A leucine on a loop of the target, a YCII domain-containing protein from a Rubrivivax species, sits among the starting nanobody's side chains, a greasy landmark in a site rich in acids and asparagines.

Target sequence: MKEFILFMYNDALNAEAANDGEKWDNYFSNLHATGRFDGGSFIGLGLKFQKGQADQMSETDMDGIIRVRAESMAEAKVFLIGNPTYEAGGTVEIRELPRDE

Starting nanobody: QVQLVESGGGLVQAGGSLRLSCAASGFTVNFRIMAWYRQAPGKEREWVAAISRFDRDTKYADSVKGRFTISRDNAKNTVYLQMNSLKPEDTAVYYCYVKLREKYWGQGTQVTVSA

Modelled complex:
Amino acid sequence: MKEFILFMYNDALNAEAANDGEKWDNYFSNLHATGRFDGGSFIGLGLKFQKGQADQMSETDMDGIIRVRAESMAEAKVFLIGNPTYEAGGTVEIRELPRDE
Amino acid sequence: QVQLVESGGGLVQAGGSLRLSCAASGFTVNFRIMAWYRQAPGKEREWVAAISRFDRDTKYADSVKGRFTISRDNAKNTVYLQMNSLKPEDTAVYYCYVKLREKYWGQGTQVTVSA
């Protein structure tokens, strides 16, 4: 079974729905019930650092991550169902976290 | 329609204070990262300050830390930049900024700090 990371972006057209606490509680409750949830976090303000350059504000609108286990990308897409960012029209990016053992 | 309208700029002596306002429409400021940038003549636009969504975290460029404070009033859908201990190098056009799907800027408000 592979691990995938979902990145939630703060770009939903319906920002109120995307940030609805009850919808997030329901989503996480369902996520826990699958037994495939590996943790998540909100992402706050960031700075970018580059050697020899002035510090810059991170302009990324990424504001959360969720890690899940699935057999494939196609199976991982099932986790978009009920995701408040996705359902509100926001962007959710899915990437595989490869494991070399 | 997303709009950002800055106000509160003007001429002030070094050591003085100004408060800039950014009235927003077409979206709710509490749900977005809001920021201020500035641009002096002949220079690139530079980041000044940012305020997070609803958790009220703030970040500042090193050149303004301890002198400037970003805040918001959700009832007025407005973001502020309190600028204290102003220096001539703070002279610039100040812009309010938000990124939704696209980047949005206000028209800018001029701040001029005389020696």

Every structure and binding outcome here is predicted, not measured. Numbering runs sequentially along each chain. Mutated residues always belong to the binder, and those they touch to the target. Each round modifies the incumbent, the best design so far, and only improvements are carried forward.

In CDR1, Arg32 hydrogen-bonds to target Asn10 and Ala12, while Ile33 rests against Leu45. With tyrosine in place of Arg32 and glycine in place of Ile33, does the nanobody bind more or less avidly?

Result: More avidly, by prediction, and both mutations stay. Tyr32 lies against Asn10 and Ala15 and hydrogen-bonds to the backbone of Ala12 and Leu13; Gly33 only grazes Thr60. Binder Tyr97 gains a hydrogen bond to Glu59. Either mutation could be responsible.

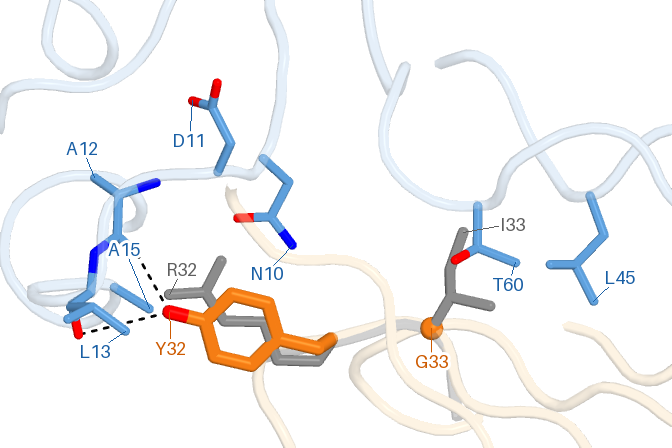
Tyrosine in place of Arg32 and glycine in place of Ile33 (old gray, new orange), near target Asn10, Ala15 and Leu45 (blue). Each close-up shows one of several predicted models, with close polar atoms joined by dashes; the description keeps to bonds found in a majority of the models.

Tyr32 now holds the target's Asn10 loop, and Ser52 in CDR2 touches Leu45. Which way does affinity move with histidine in place of Tyr32 and methionine in place of Ser52?

Result: Predicted affinity stays about level, and the incumbent remains. His32 contacts only Asn10, with a hydrogen bond, while Met52 reaches Gly44 as well as Leu45. Gains may offset losses.

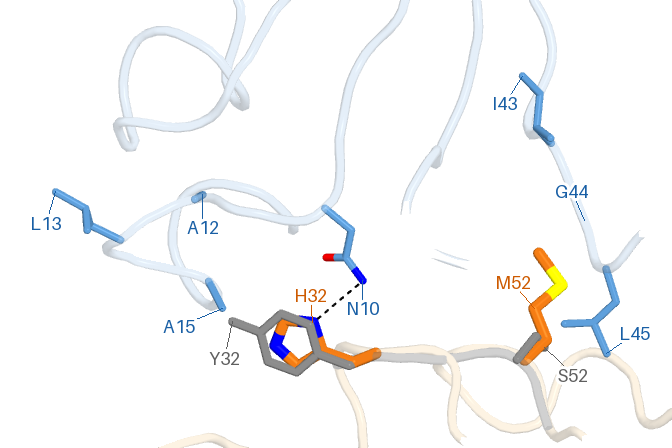
Histidine at 32 and methionine at 52, near target Asn10, Gly44 and Leu45.

Arg56 in CDR2 leans on target Phe42. What's the verdict on isoleucine in place of Arg56, with leucine in place of the loop-binding Tyr32?

Result: Unfavourable, with weaker predicted binding. Ile56 still meets Phe42, but Leu32 touches only Asn10. Unlike tyrosine or histidine, its side chain cannot hydrogen-bond, a plausible cost.

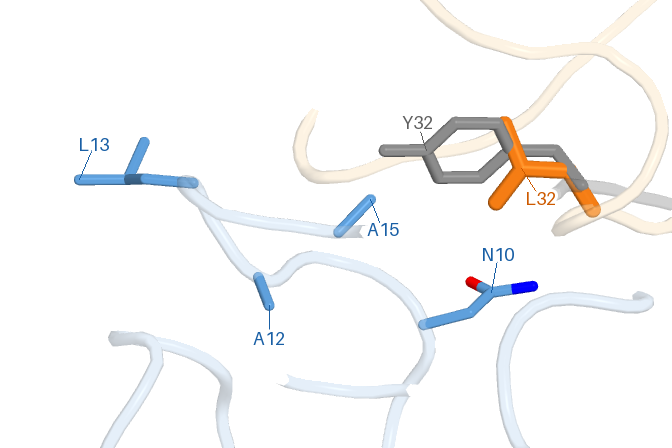
Leucine in place of Tyr32, near target Asn10 and Ala15.

Ala50 in CDR2 nestles against Leu45 and Met57; Leu100 in CDR3 skims Asp11, Leu13 and Asp61. With aspartate in place of Ala50 and threonine in place of both Tyr32 and Leu100, how would the binder fare?

Result: Likely far worse than the incumbent, with no reliable complex predicted. A charge against hydrophobic side chains is one suspect, the missing tyrosine another.

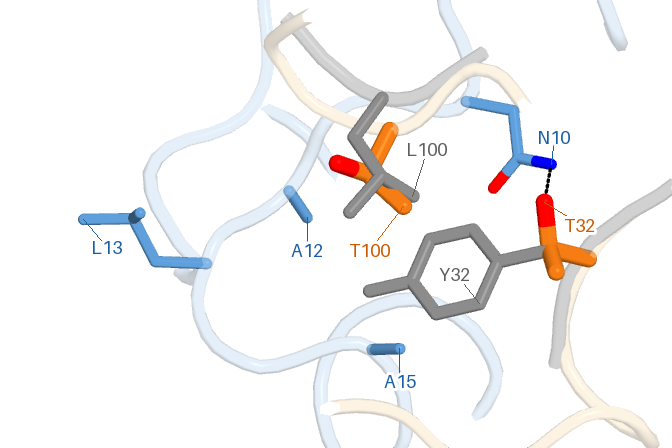
Threonines at 32 and 100, with target Asn10, Ala12, Leu13 and Ala15.

Phe31 in CDR1 covers the target helix at Ala15, Glu16 and Asn19, Asp57 in CDR2 touches Leu45, and Tyr97 in CDR3 bonds to Glu59. Does it hurt to put tryptophan in place of Phe31, tyrosine in place of Asp57 and arginine in place of Tyr97?

Result: Yes, predicted binding suffers badly. No dependable arrangement emerges, so crowding by the larger rings is only a guess.

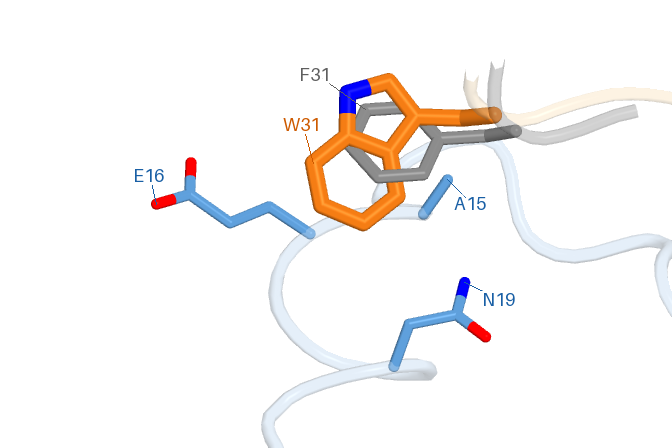
Tryptophan in place of Phe31, beside target Ala15, Glu16 and Asn19.

Thr28 in CDR1 has no lasting contact, and Ile51 in CDR2 brushes Leu45. With serine in place of Thr28, histidine in place of the helix-facing Phe31 and phenylalanine in place of Ile51, should we expect improvement?

Result: Yes, improvement is expected, and all three are kept. His31 retains Ala15 and a hydrogen bond from its backbone to Asn10; Ser28 and Phe51 add no contacts. Binder Asp57 gains a hydrogen bond to the Leu45 backbone, though Arg53 loses packing against target Asp63. The benefit may be indirect.

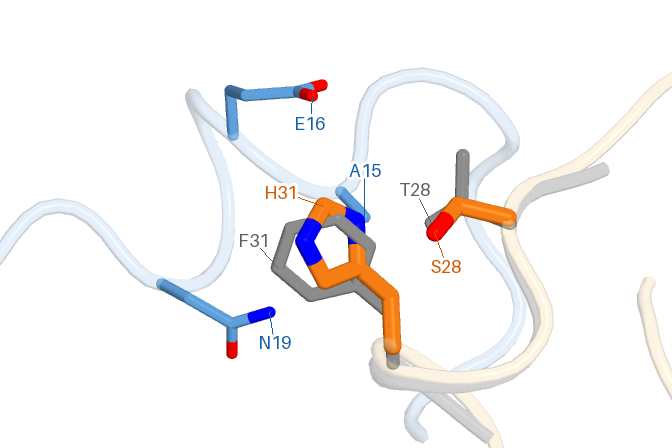
Histidine at 31 and serine at 28, with target Ala15, Glu16 and Asn19.

In CDR3, Lys99 forms a salt bridge with Asp61, and Arg101 hydrogen-bonds to the Gly89 backbone. With asparagine in place of Lys99 and aspartate in place of Arg101, is the target bound more or less avidly?

Result: Far less avidly, the prediction suggests, and no convincing complex forms. Trading positive charges for a neutral and a negative group probably clashes with this acidic surface.

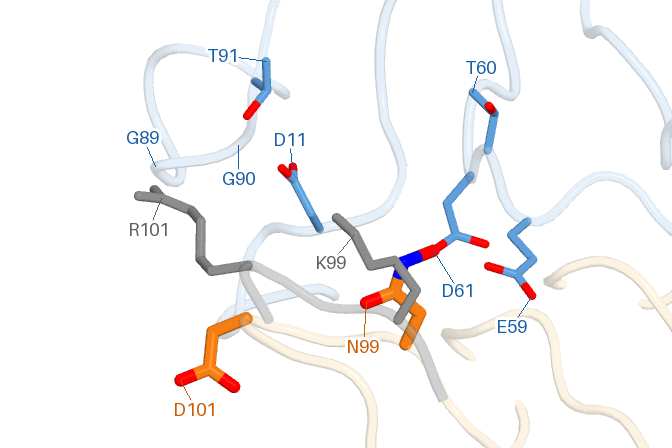
Asparagine at 99 and aspartate at 101, near target Asp11, Asp61 and Gly89.

Asp57 hydrogen-bonds to the Leu45 backbone, and Tyr97 to Glu59. Where does affinity go with leucine in place of each?

Result: Steeply downward in the prediction, leaving the binder's placement uncertain. Leucine's side chain can supply neither bond, which may explain the fall.

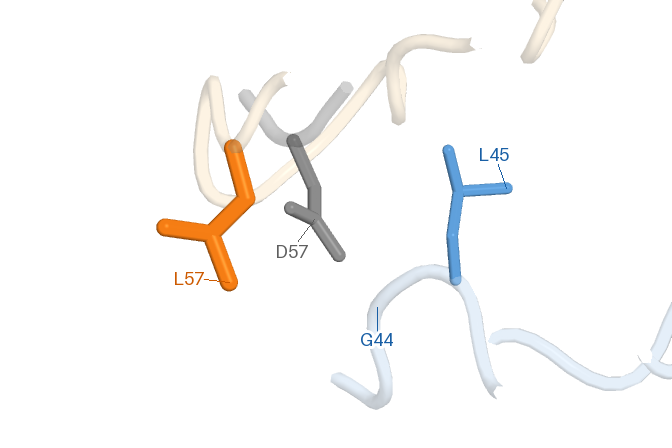
Leucine in place of Asp57, beside target Gly44 and Leu45.

Asn30 in CDR1 makes no consistent target contact. What's the verdict on serine in place of Asn30?

Result: Favourable: modelled binding improves, making this the incumbent. Ser30 has no steady partner either. Binder Ala50 regains packing against Leu45 and Arg53 against Asp63, while Phe54 shifts from Asn19 to Phe42. The loops may settle differently, but the contacts give no direct explanation.

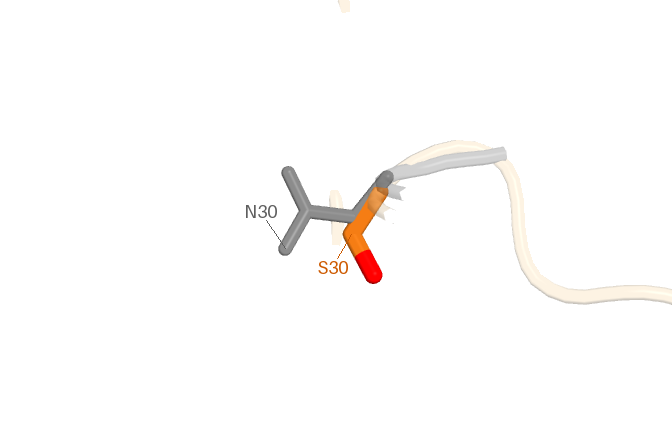
Serine in place of Asn30, with no target residue near enough to draw.

Tyr32 still bonds to Ala12 and Leu13, Ser52 touches Leu45, and Leu100 hardly reaches the target. How would a binder fare with phenylalanine in place of Tyr32, asparagine in place of Ser52 and arginine in place of Leu100?

Result: Far worse than the incumbent, by prediction. Phe32 keeps only Asn10, Asn52 stays on Leu45, and Arg100 remains peripheral. Binder Trp47 also loses Asp55 and Gln56. The missing tyrosine hydroxyl may contribute, though it is not tested alone.

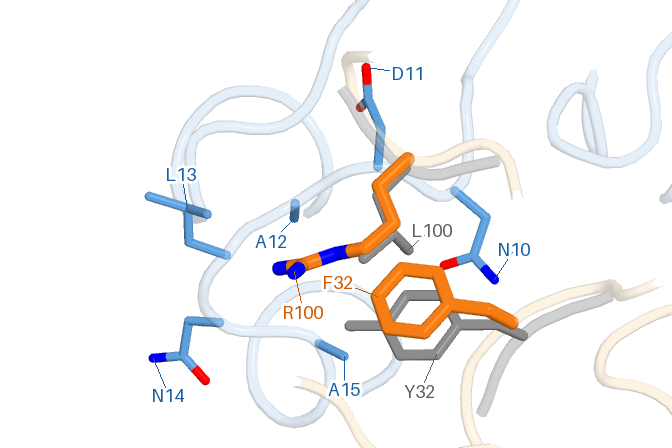
Phenylalanine at 32 and arginine at 100, along target Asn10 through Ala15.

Ser52 and Asp57 both touch Leu45, while Tyr32 holds the Asn10 loop. Does binding suffer with histidine in place of Tyr32, leucine in place of Ser52 and glutamate in place of Asp57?

Result: Yes, computed binding drops sharply, with no trustworthy complex. Histidine is tolerated alongside Met52, so suspicion falls on branched Leu52 or the longer acid at 57.

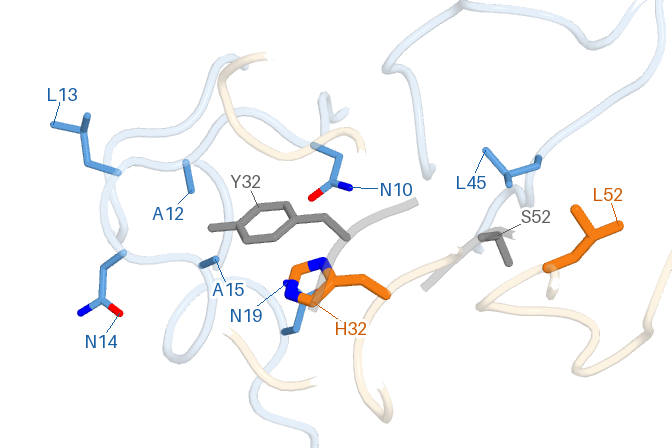
Histidine at 32 and leucine at 52, near target Asn10, Ala15 and Leu45.

Lys103 in CDR3 pairs with target Glu59. With histidine in place of Lys103 and valine in place of the loop-binding Tyr32, should the binder improve?

Result: No, expect a decline. Val32 scarcely reaches Asn10 and Ala15, His103 has no stable partner, and binder Tyr97 loses its bond to Glu59. Both patches probably pay for the shorter side chains.

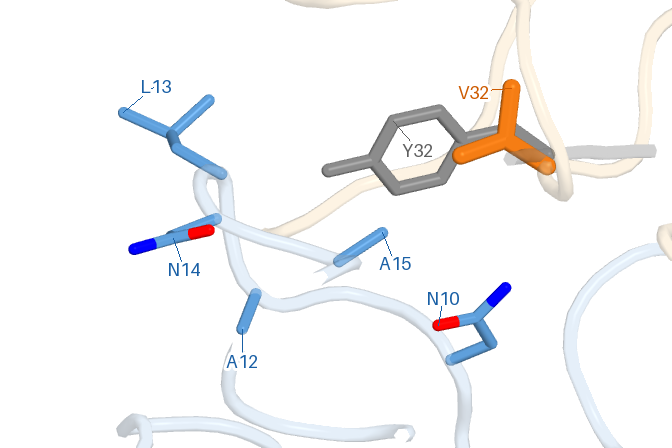
Valine in place of Tyr32, near target Asn10, Leu13 and Ala15.

Arg53 in CDR2 touches Asn10 and Asn19 and salt-bridges Asp63; Arg101 bonds to the backbones of Asp11 and Gly89. With asparagine in place of Arg53 and leucine in place of Arg101, is binding more or less avid?

Result: Much less avid, as modelled, with no credible complex. Losing positive charge beside target acids is a likely cause.

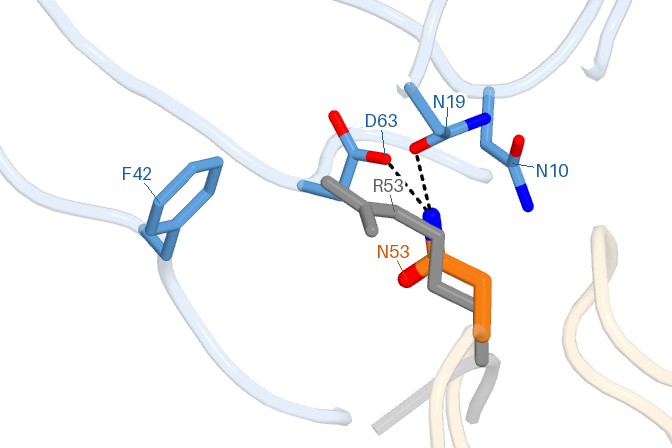
Asparagine in place of Arg53, near target Asn10, Asn19 and Asp63.

Gly33 grazes Thr60, while Asp57 and Arg101 hydrogen-bond to target backbone. Which way does affinity move with arginine in place of Gly33 and phenylalanine in place of both Asp57 and Arg101?

Result: Far downward, by prediction, and the complex is ill defined. Phenylalanine cannot make side-chain hydrogen bonds, and arginine may not fit at 33.

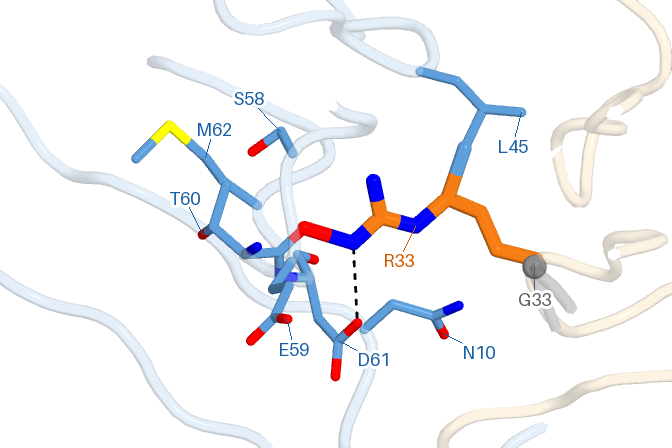
Arginine in place of Gly33, near target Leu45, Thr60 and Asp61.

In CDR2, Ser52 meets Leu45, Arg53 pairs with Asp63, and Phe54 covers Phe42, Gly44 and Asp63. What's the verdict on tyrosine in place of Ser52, histidine in place of Arg53 and asparagine in place of Phe54?

Result: Strongly unfavourable for predicted binding, with no reliable placement. Presumably the salt bridge and aromatic packing are lost together.

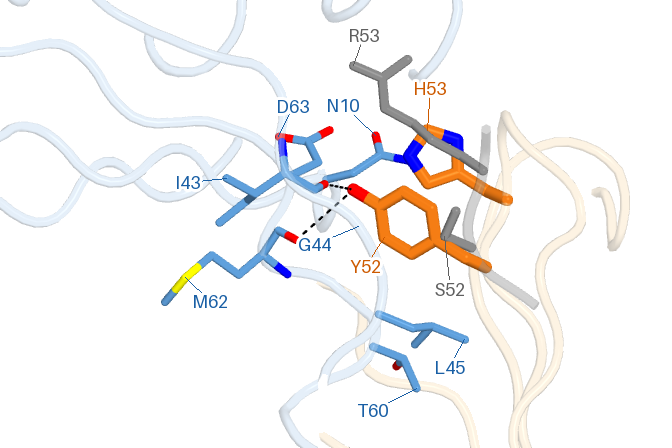
Histidine at 53 and tyrosine at 52, near target Asn10, Leu45 and Asp63.

Were the binder to carry only alanine in place of Phe54, the ring against target Phe42, how would it fare?

Result: Worse than the incumbent, by prediction. Ala54 makes no steady contact, binder Arg53 loses packing against Asp63, and Trp47 loses target Asp55 and Gln56. The ring appears to support other contacts as well as its own.

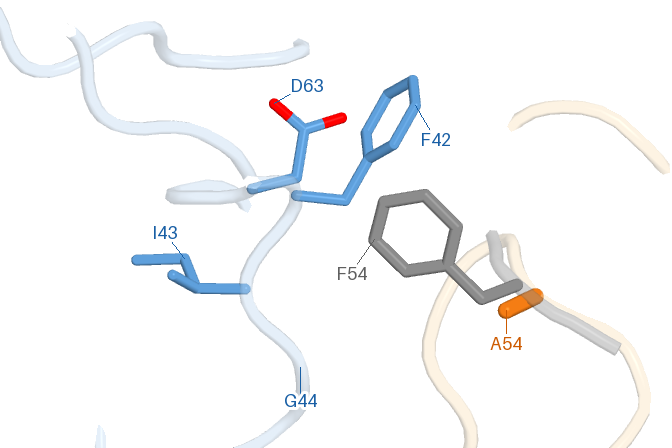
Alanine in place of Phe54, beside target Phe42, Gly44 and Asp63.

The best design overall carries Ser28, Ser30, His31, Tyr32, Gly33 and Phe51. Its complex is confidently modelled, and it is predicted to bind far better than the starting nanobody.

Final sequence: QVQLVESGGGLVQAGGSLRLSCAASGFSVSHYGMAWYRQAPGKEREWVAAFSRFDRDTKYADSVKGRFTISRDNAKNTVYLQMNSLKPEDTAVYYCYVKLREKYWGQGTQVTVSA

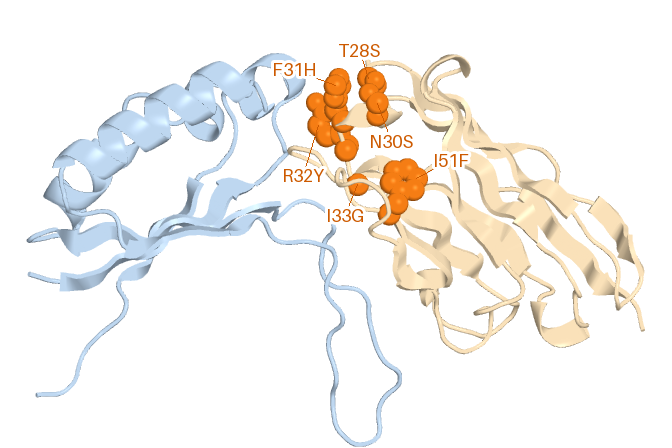
The final complex, with the target pale blue, the binder pale orange and side chains changed from the start as orange spheres.

Against this target, the predictions favour a hydrogen-bonding ring at binder position 32, with tyrosine reaching the backbone of target Ala12 and Leu13, flanked by histidine at 31 and glycine at 33. They favour positive charge opposite the acids: binder Arg53 with Asp63, Lys99 with Asp61, Lys103 with Glu59, and Arg101 near Asp11. Binder Tyr97 adds a hydrogen bond to Glu59.

Around target Leu45 and Met57, the favoured binder offers compact Ala50 and Ser52, the framework ring of Trp47 and the hydrogen-bonding Asp57, while Phe54 supplies a ring for target Phe42. The predictions discourage stripping that ring, removing the positive charges, replacing Asp57, putting an acid at 50 or making 32 purely hydrophobic. Only the first warning rests on a single mutation; the others are inferred from mutations made together.